Scientist: The target is a HAD-like protein from Saccharomycetales: MVPSKFKACLFDMDGTLLNTEDLYTEATSDLFKEFGKGPLTWDVKIKLQGLPGLEATKIIIDHYQLPITAEEFAKKAMEIQATKWHRANYLPGAFEILAHLKQNGIPIALGTSSNKLNFERKTNHLEGFTDFFGDHIVTGDDTRIPKGKGKPEPYIWYVCLGSLNEHRKSQNLEPIKPEECLVFEDGIPGVLSGLAADAHVIWVPHPEAHAYIGPVKEKLAGRKMQILNSLTEFPIERWV

The starting binder is a nanobody, numbered sequentially along its chain: EVQLVESGGGLVQAGGSLRLSCVASGITSNLIAAAWYRQPPGNERDWVATIFSGFTDYADSVKGRFTVSRDNAKNTLYLQMNSLEPEDTATYYCWDFLQSIWGQGTLVTVSS

Folding the sequences together gives this model.
Amino acid sequence: MVPSKFKACLFDMDGTLLNTEDLYTEATSDLFKEFGKGPLTWDVKIKLQGLPGLEATKIIIDHYQLPITAEEFAKKAMEIQATKWHRANYLPGAFEILAHLKQNGIPIALGTSSNKLNFERKTNHLEGFTDFFGDHIVTGDDTRIPKGKGKPEPYIWYVCLGSLNEHRKSQNLEPIKPEECLVFEDGIPGVLSGLAADAHVIWVPHPEAHAYIGPVKEKLAGRKMQILNSLTEFPIERWV
Amino acid sequence: EVQLVESGGGLVQAGGSLRLSCVASGITSNLIAAAWYRQPPGNERDWVATIFSGFTDYADSVKGRFTVSRDNAKNTLYLQMNSLEPEDTATYYCWDFLQSIWGQGTLVTVSS
């Protein structure tokens, strides 16, 4: 049974709050054109969500049989991506949810697999984005995460919650427990990480991912999660 | 007000065993998500083991030799260290992920 009210919201960034998953796909598809290959398709992309860049690159090269090294692919992809980050923007409902939570004093944190450099490139043009979270931003290269323990491991969410609880301690408030948190995610590794942390997961898959996630949805049936088509469907006042 | 206090360190011969304890005091949780780290002389602090809701996780270098456990009634985290090697020599620290606090450390020296 889902609790009536949650005390904190922990957010993934790429593909959850920002349209950057689409920008990654566009950049990769642009690169594929140099090799006469079709666009990156979601049957492949579903395997890549939340993975470290090198691991994702190896999967792409193997699947599309690209005649370049992972290092060469990564360099070219980063160059193309850099031309696109200025178009990063809120997904539908994302700004509204963050604004509501901030206005009502609900603790929020950001846990992204993006490293600090890419985080900045994706967000520096979004006036006020980082202000929603204050000091409670955990990037994938944060040293508080044990080495190699990114999503689907739960550690990023523990670090997020620890940051919130450090602040709460300074205000003589009780610490928030993982089961009192919502984790917002779009990708399978992130969903698994939130479940592993014993949080309640709000899973908002990319619209095109729905055709490919059926087996995972069935495997995770009965777990502490809900699936939404969009953040616009999230009944915020009911849950927080 | 919340403190983590490690104990149980000392000098041990290679192949030996030690059990470390980390006692949490204050008004807070039962070490819901807690870990052991270690800092070898002249080196950075390395993750060793984590315990959360009955699940455990270990660094590859200690897997099979070390066991992390928790006694909720005593608010105590344990690290059972078996088959110790000289490379295990370090100051061992307790860490509470959910409160972002460290213990003071306890020194383990493994002689060859």

All structures and binding effects here are computed rather than measured.

Is predicted binding lower or higher after F97Y in the binder?

Colleague: Lower. In CDR3, F97 rests against the target's P146, Y155, Y158 and V159. Tyrosine loses the P146 contact, perhaps because its hydroxyl suits this largely hydrophobic patch poorly. The starting design remains the baseline.

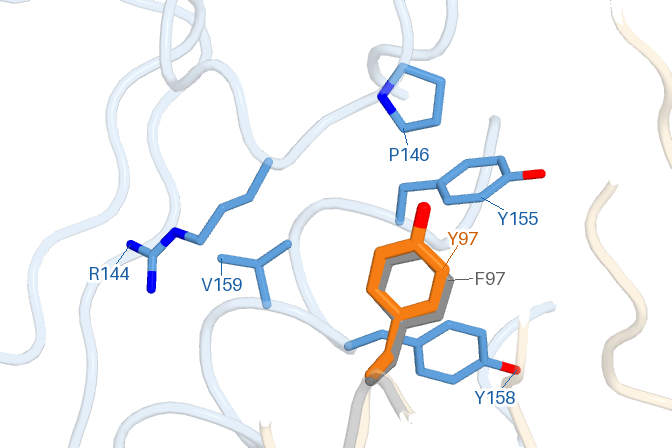
F97Y, with the old side chain gray, the new one orange, and target residues including P146, Y155 and Y158 blue. Only one of the repeated predictions is pictured each time, with dashes for its possible hydrogen bonds; the text goes by what most predictions agree on, which may be fewer bonds.

Scientist: Good or bad for binding: T50F+F97L?

Colleague: Very bad, by prediction, and no reliable bound arrangement emerges. Phenylalanine cannot make the hydrogen bond from CDR2's T50 to target Y155, and leucine removes the aromatic ring at 97. Either substitution could be responsible.

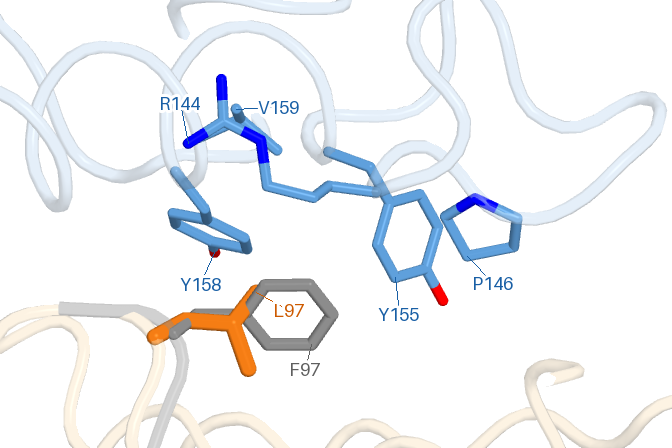
F97L beside target P146, Y155, Y158 and V159.

Scientist: What's S53R+D57G likely to do to binding?

Colleague: Likely diminish it greatly. In CDR2, S53 only grazes target D198, but D57 forms a salt bridge with target K149 and a hydrogen bond to Y155. Glycine has no side chain for either, though the bulky arginine may also hurt. The variant cannot be placed with confidence.

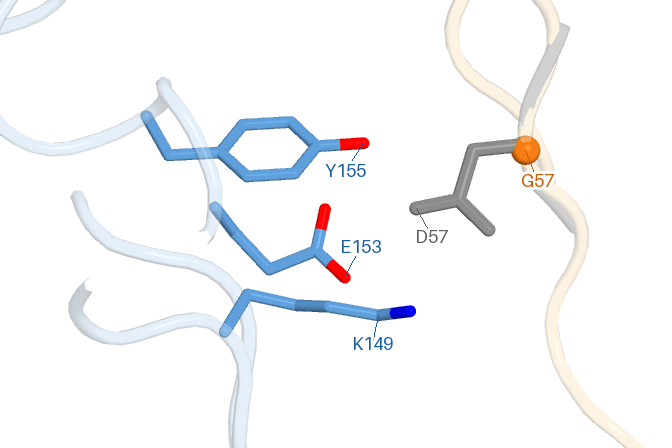
D57G overlaid on the baseline's pose, near target K149, E153 and Y155.

Scientist: Is binding lower or higher after D57N alone?

Colleague: Much lower in the prediction, with no dependable complex. Asparagine keeps roughly aspartate's shape but drops its charge. That suggests attraction to target K149 matters more than any repulsion from nearby E153.

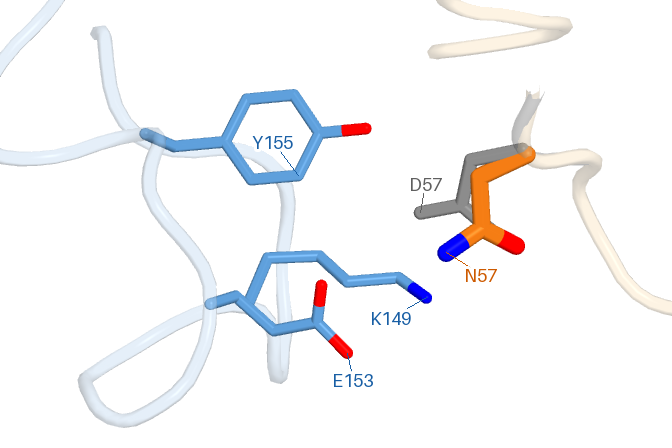
D57N overlaid on the baseline's pose, with target K149, E153 and Y155.

Scientist: Is S100L good or bad for binding?

Colleague: It is predicted to be very bad. S100 in CDR3 hydrogen-bonds to the backbone of target G162. Leucine lacks the hydroxyl and may crowd that helix, although its placement is too uncertain to tell.

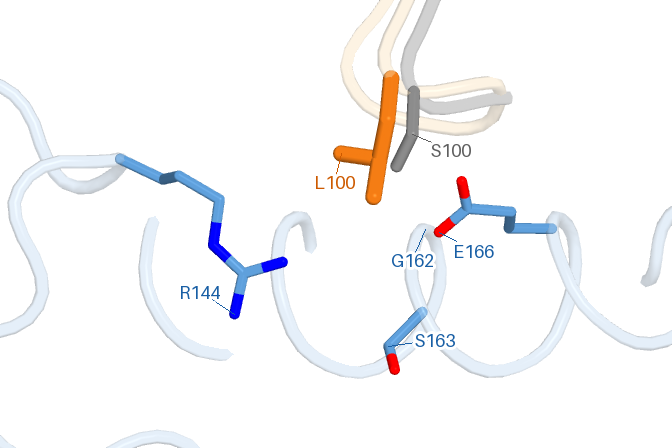
S100L near target G162, S163 and E166.

Scientist: What's F52L+S53A likely to do?

Colleague: Likely weaken binding sharply, with no convincing fit predicted. CDR2's F52 lies against target Y158, P178, A197 and D198. Leucine may cover that surface less well, but the loss of the hydroxyl at 53 could also contribute. The baseline is still the starting design.

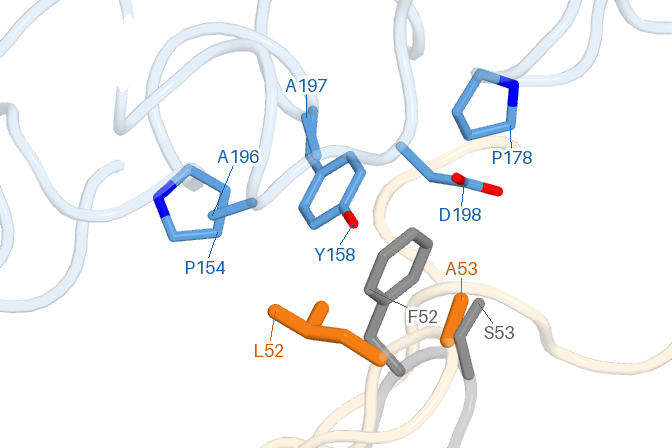
F52L+S53A among target Y158, P178, A197 and D198.

Scientist: Is binding lower or higher after F52Y?

Colleague: Much higher, as modelled. The ring keeps its contact with target Y158 and meets P154 in place of P178, A197 and D198, while gaining a hydrogen bond to E153. Adding a polar partner while retaining aromatic packing plausibly explains the gain. This variant becomes the baseline.

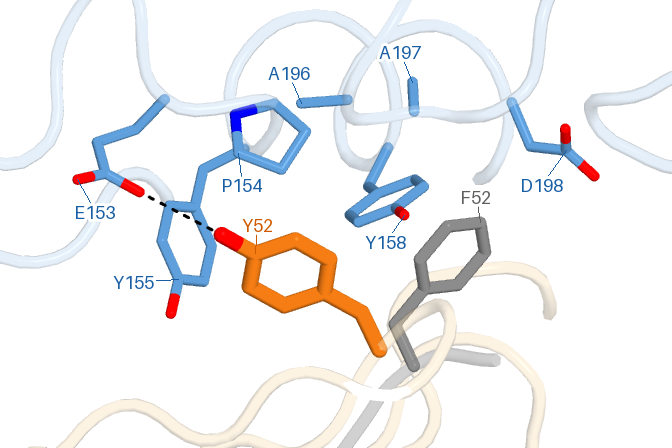
F52Y with target E153, P154, Y158 and D198.

Scientist: Good or bad on that baseline: Y52F+S53N?

Colleague: Very bad for predicted binding. Phenylalanine gives up the bond to target E153 and the contact with P154, lying against Y158, A197 and D198. N53 only brushes D198. Undoing the helpful tyrosine probably explains much of the drop, and the asparagine's own effect is unknown.

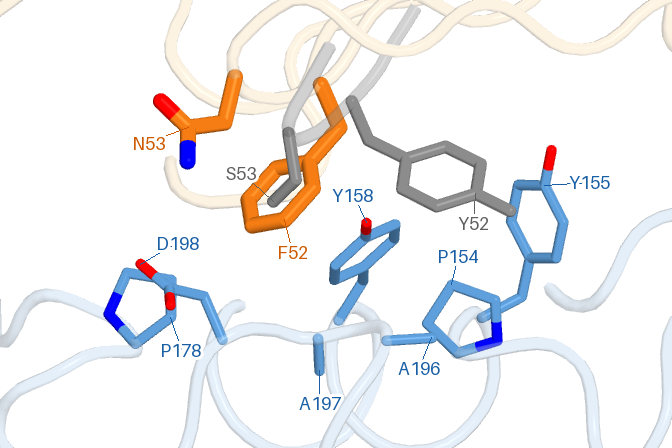
Y52F+S53N beside target P154, Y158, A197 and D198.

Scientist: What's D57E likely to do to binding?

Colleague: Likely diminish it, the prediction says. Glutamate keeps the salt bridge to target K149 and the hydrogen bond to Y155, remains near E153, and even adds packing against Y155. These contacts don't explain the loss. The binder keeps D57.

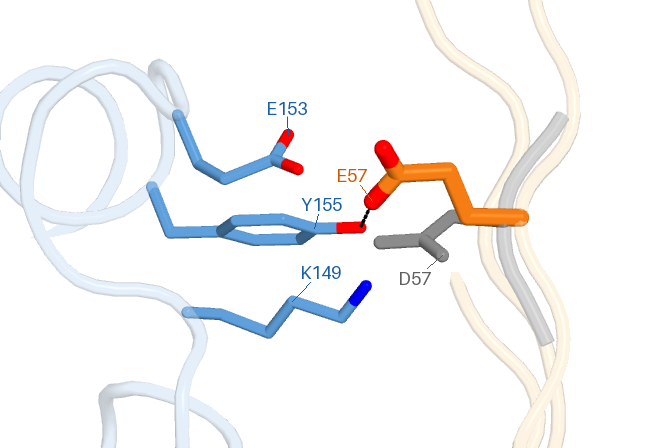
D57E with target K149, E153 and Y155.

Scientist: Does binding come out lower or higher with T50M?

Colleague: Far lower, as computed, and the binder finds no trustworthy position. Threonine both touches target Y155 and hydrogen-bonds to it. Methionine, like the phenylalanine in the earlier pair, is larger and has no hydroxyl, so this spot seems to suit a small polar side chain.

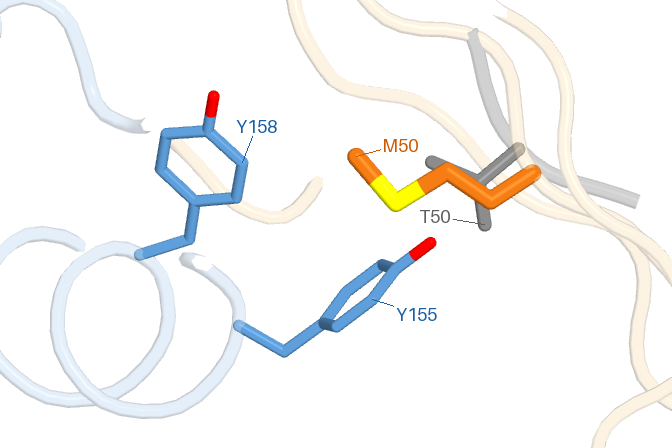
T50M beside target Y155 and Y158.

Scientist: Good or bad for binding: Y52W+F97W?

Colleague: Very bad, according to the prediction. W52 still touches target P154 and Y158, trading the E153 hydrogen bond for bonds to Y158 and the A196 backbone. W97 keeps the same partners as phenylalanine. The contacts offer no clear reason for so large a drop, and neither tryptophan can be blamed alone.

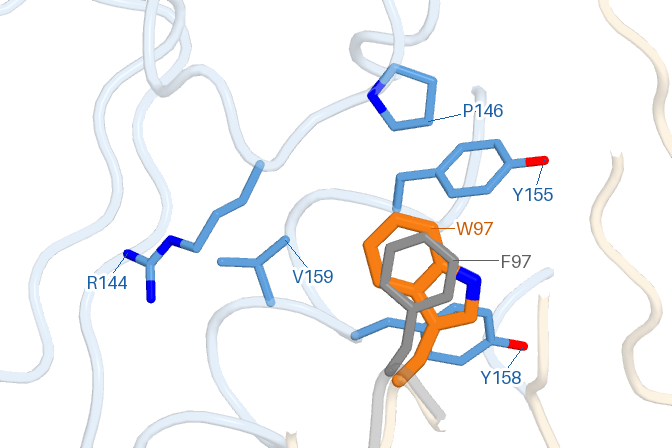
F97W against target P146, Y155, Y158 and V159.

Scientist: What's the likely effect of T28S+F97N?

Colleague: A large fall in expected binding, with no well-defined complex. Serine removes a methyl group from CDR1's T28, which touches target P175. Asparagine puts a small polar amide where F97 meets hydrophobic surface. The latter seems the harsher change, but this variant doesn't separate them.

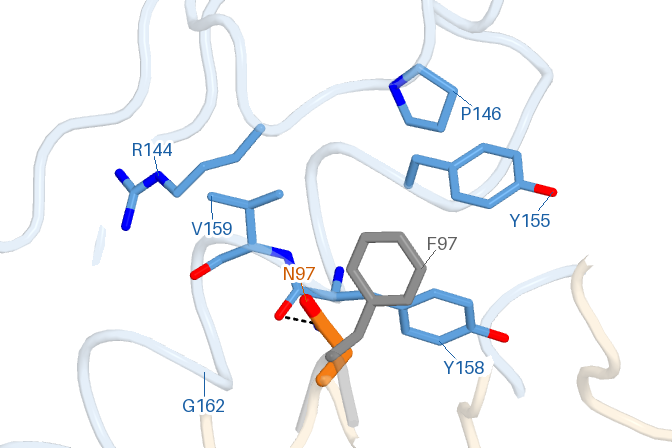
F97N near target P146, Y155, Y158 and V159.

Scientist: Is binding lower or higher after F97I by itself?

Colleague: Predicted binding is much lower, and the new contacts cannot be read reliably. Isoleucine is still hydrophobic, so that property alone seems insufficient. A flat ring may fit against target Y155 and Y158 better than a branched chain. The baseline still carries only F52Y.

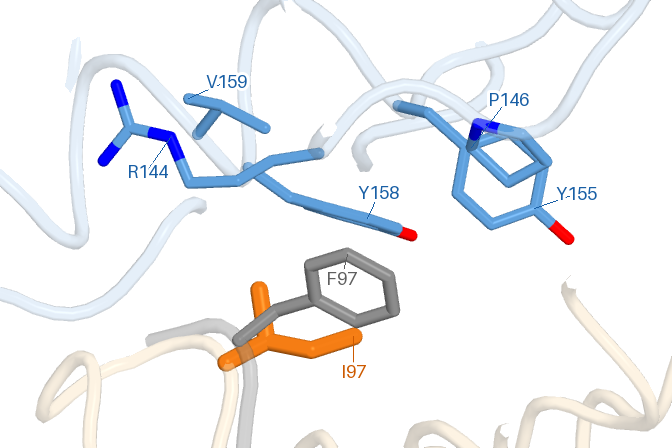
F97I with target P146, Y155, Y158 and V159.

Scientist: Good or bad for binding: T28F+I32Y?

Colleague: Good, by prediction. Both sit in CDR1, facing a target loop. F28 extends threonine's contact with target P175 to L173 and E174, while Y32 keeps K177 and exchanges P178 for P175.

Elsewhere, the binder's framework residue W47 gains contact with target Y155, and binder Y52 leaves P154, meets P178 and hydrogen-bonds to E179. Broader coverage of the loop may be what helps, though neither substitution earns the credit alone. Both are kept.

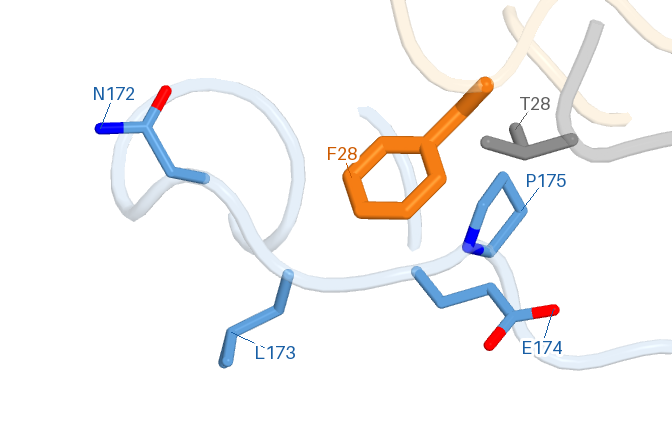
T28F beside target N172, L173, E174 and P175.

Scientist: Which design is best overall?

Colleague: The one with T28F+I32Y+F52Y, which is predicted to bind far better than the start and has a confidently modelled interface: EVQLVESGGGLVQAGGSLRLSCVASGIFSNLYAAAWYRQPPGNERDWVATIYSGFTDYADSVKGRFTVSRDNAKNTLYLQMNSLEPEDTATYYCWDFLQSIWGQGTLVTVSS

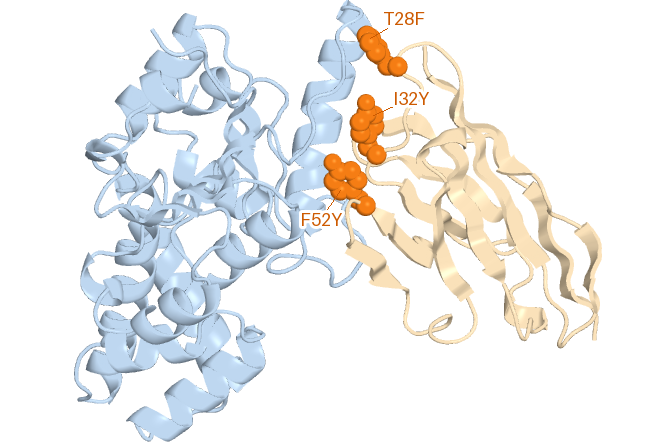
The final complex, with the target pale blue, the binder pale orange, and the side chains from T28F+I32Y+F52Y as orange spheres.

Scientist: So what does this target want from a binder?

Colleague: The predictions favor aromatic packing around the target helix bearing Y155 and Y158. On the binder, that means phenylalanine at 97 and tyrosine at 52, whose hydroxyl can reach a target glutamate. A33, W47, F55 and L98 also line this surface, though no variant tests them. As a pair, aromatics at 28 and 32 are favored along the target loop around P175.

The preferred polar anchors are short: binder D57 for target K149 and Y155, T50 for target Y155, and S100 for the target's G162 backbone. The predictions argue against neutralizing or lengthening D57, putting large hydrophobic residues at 50 or 100, removing the hydroxyl at 52, or replacing F97, even with something as similar as tyrosine.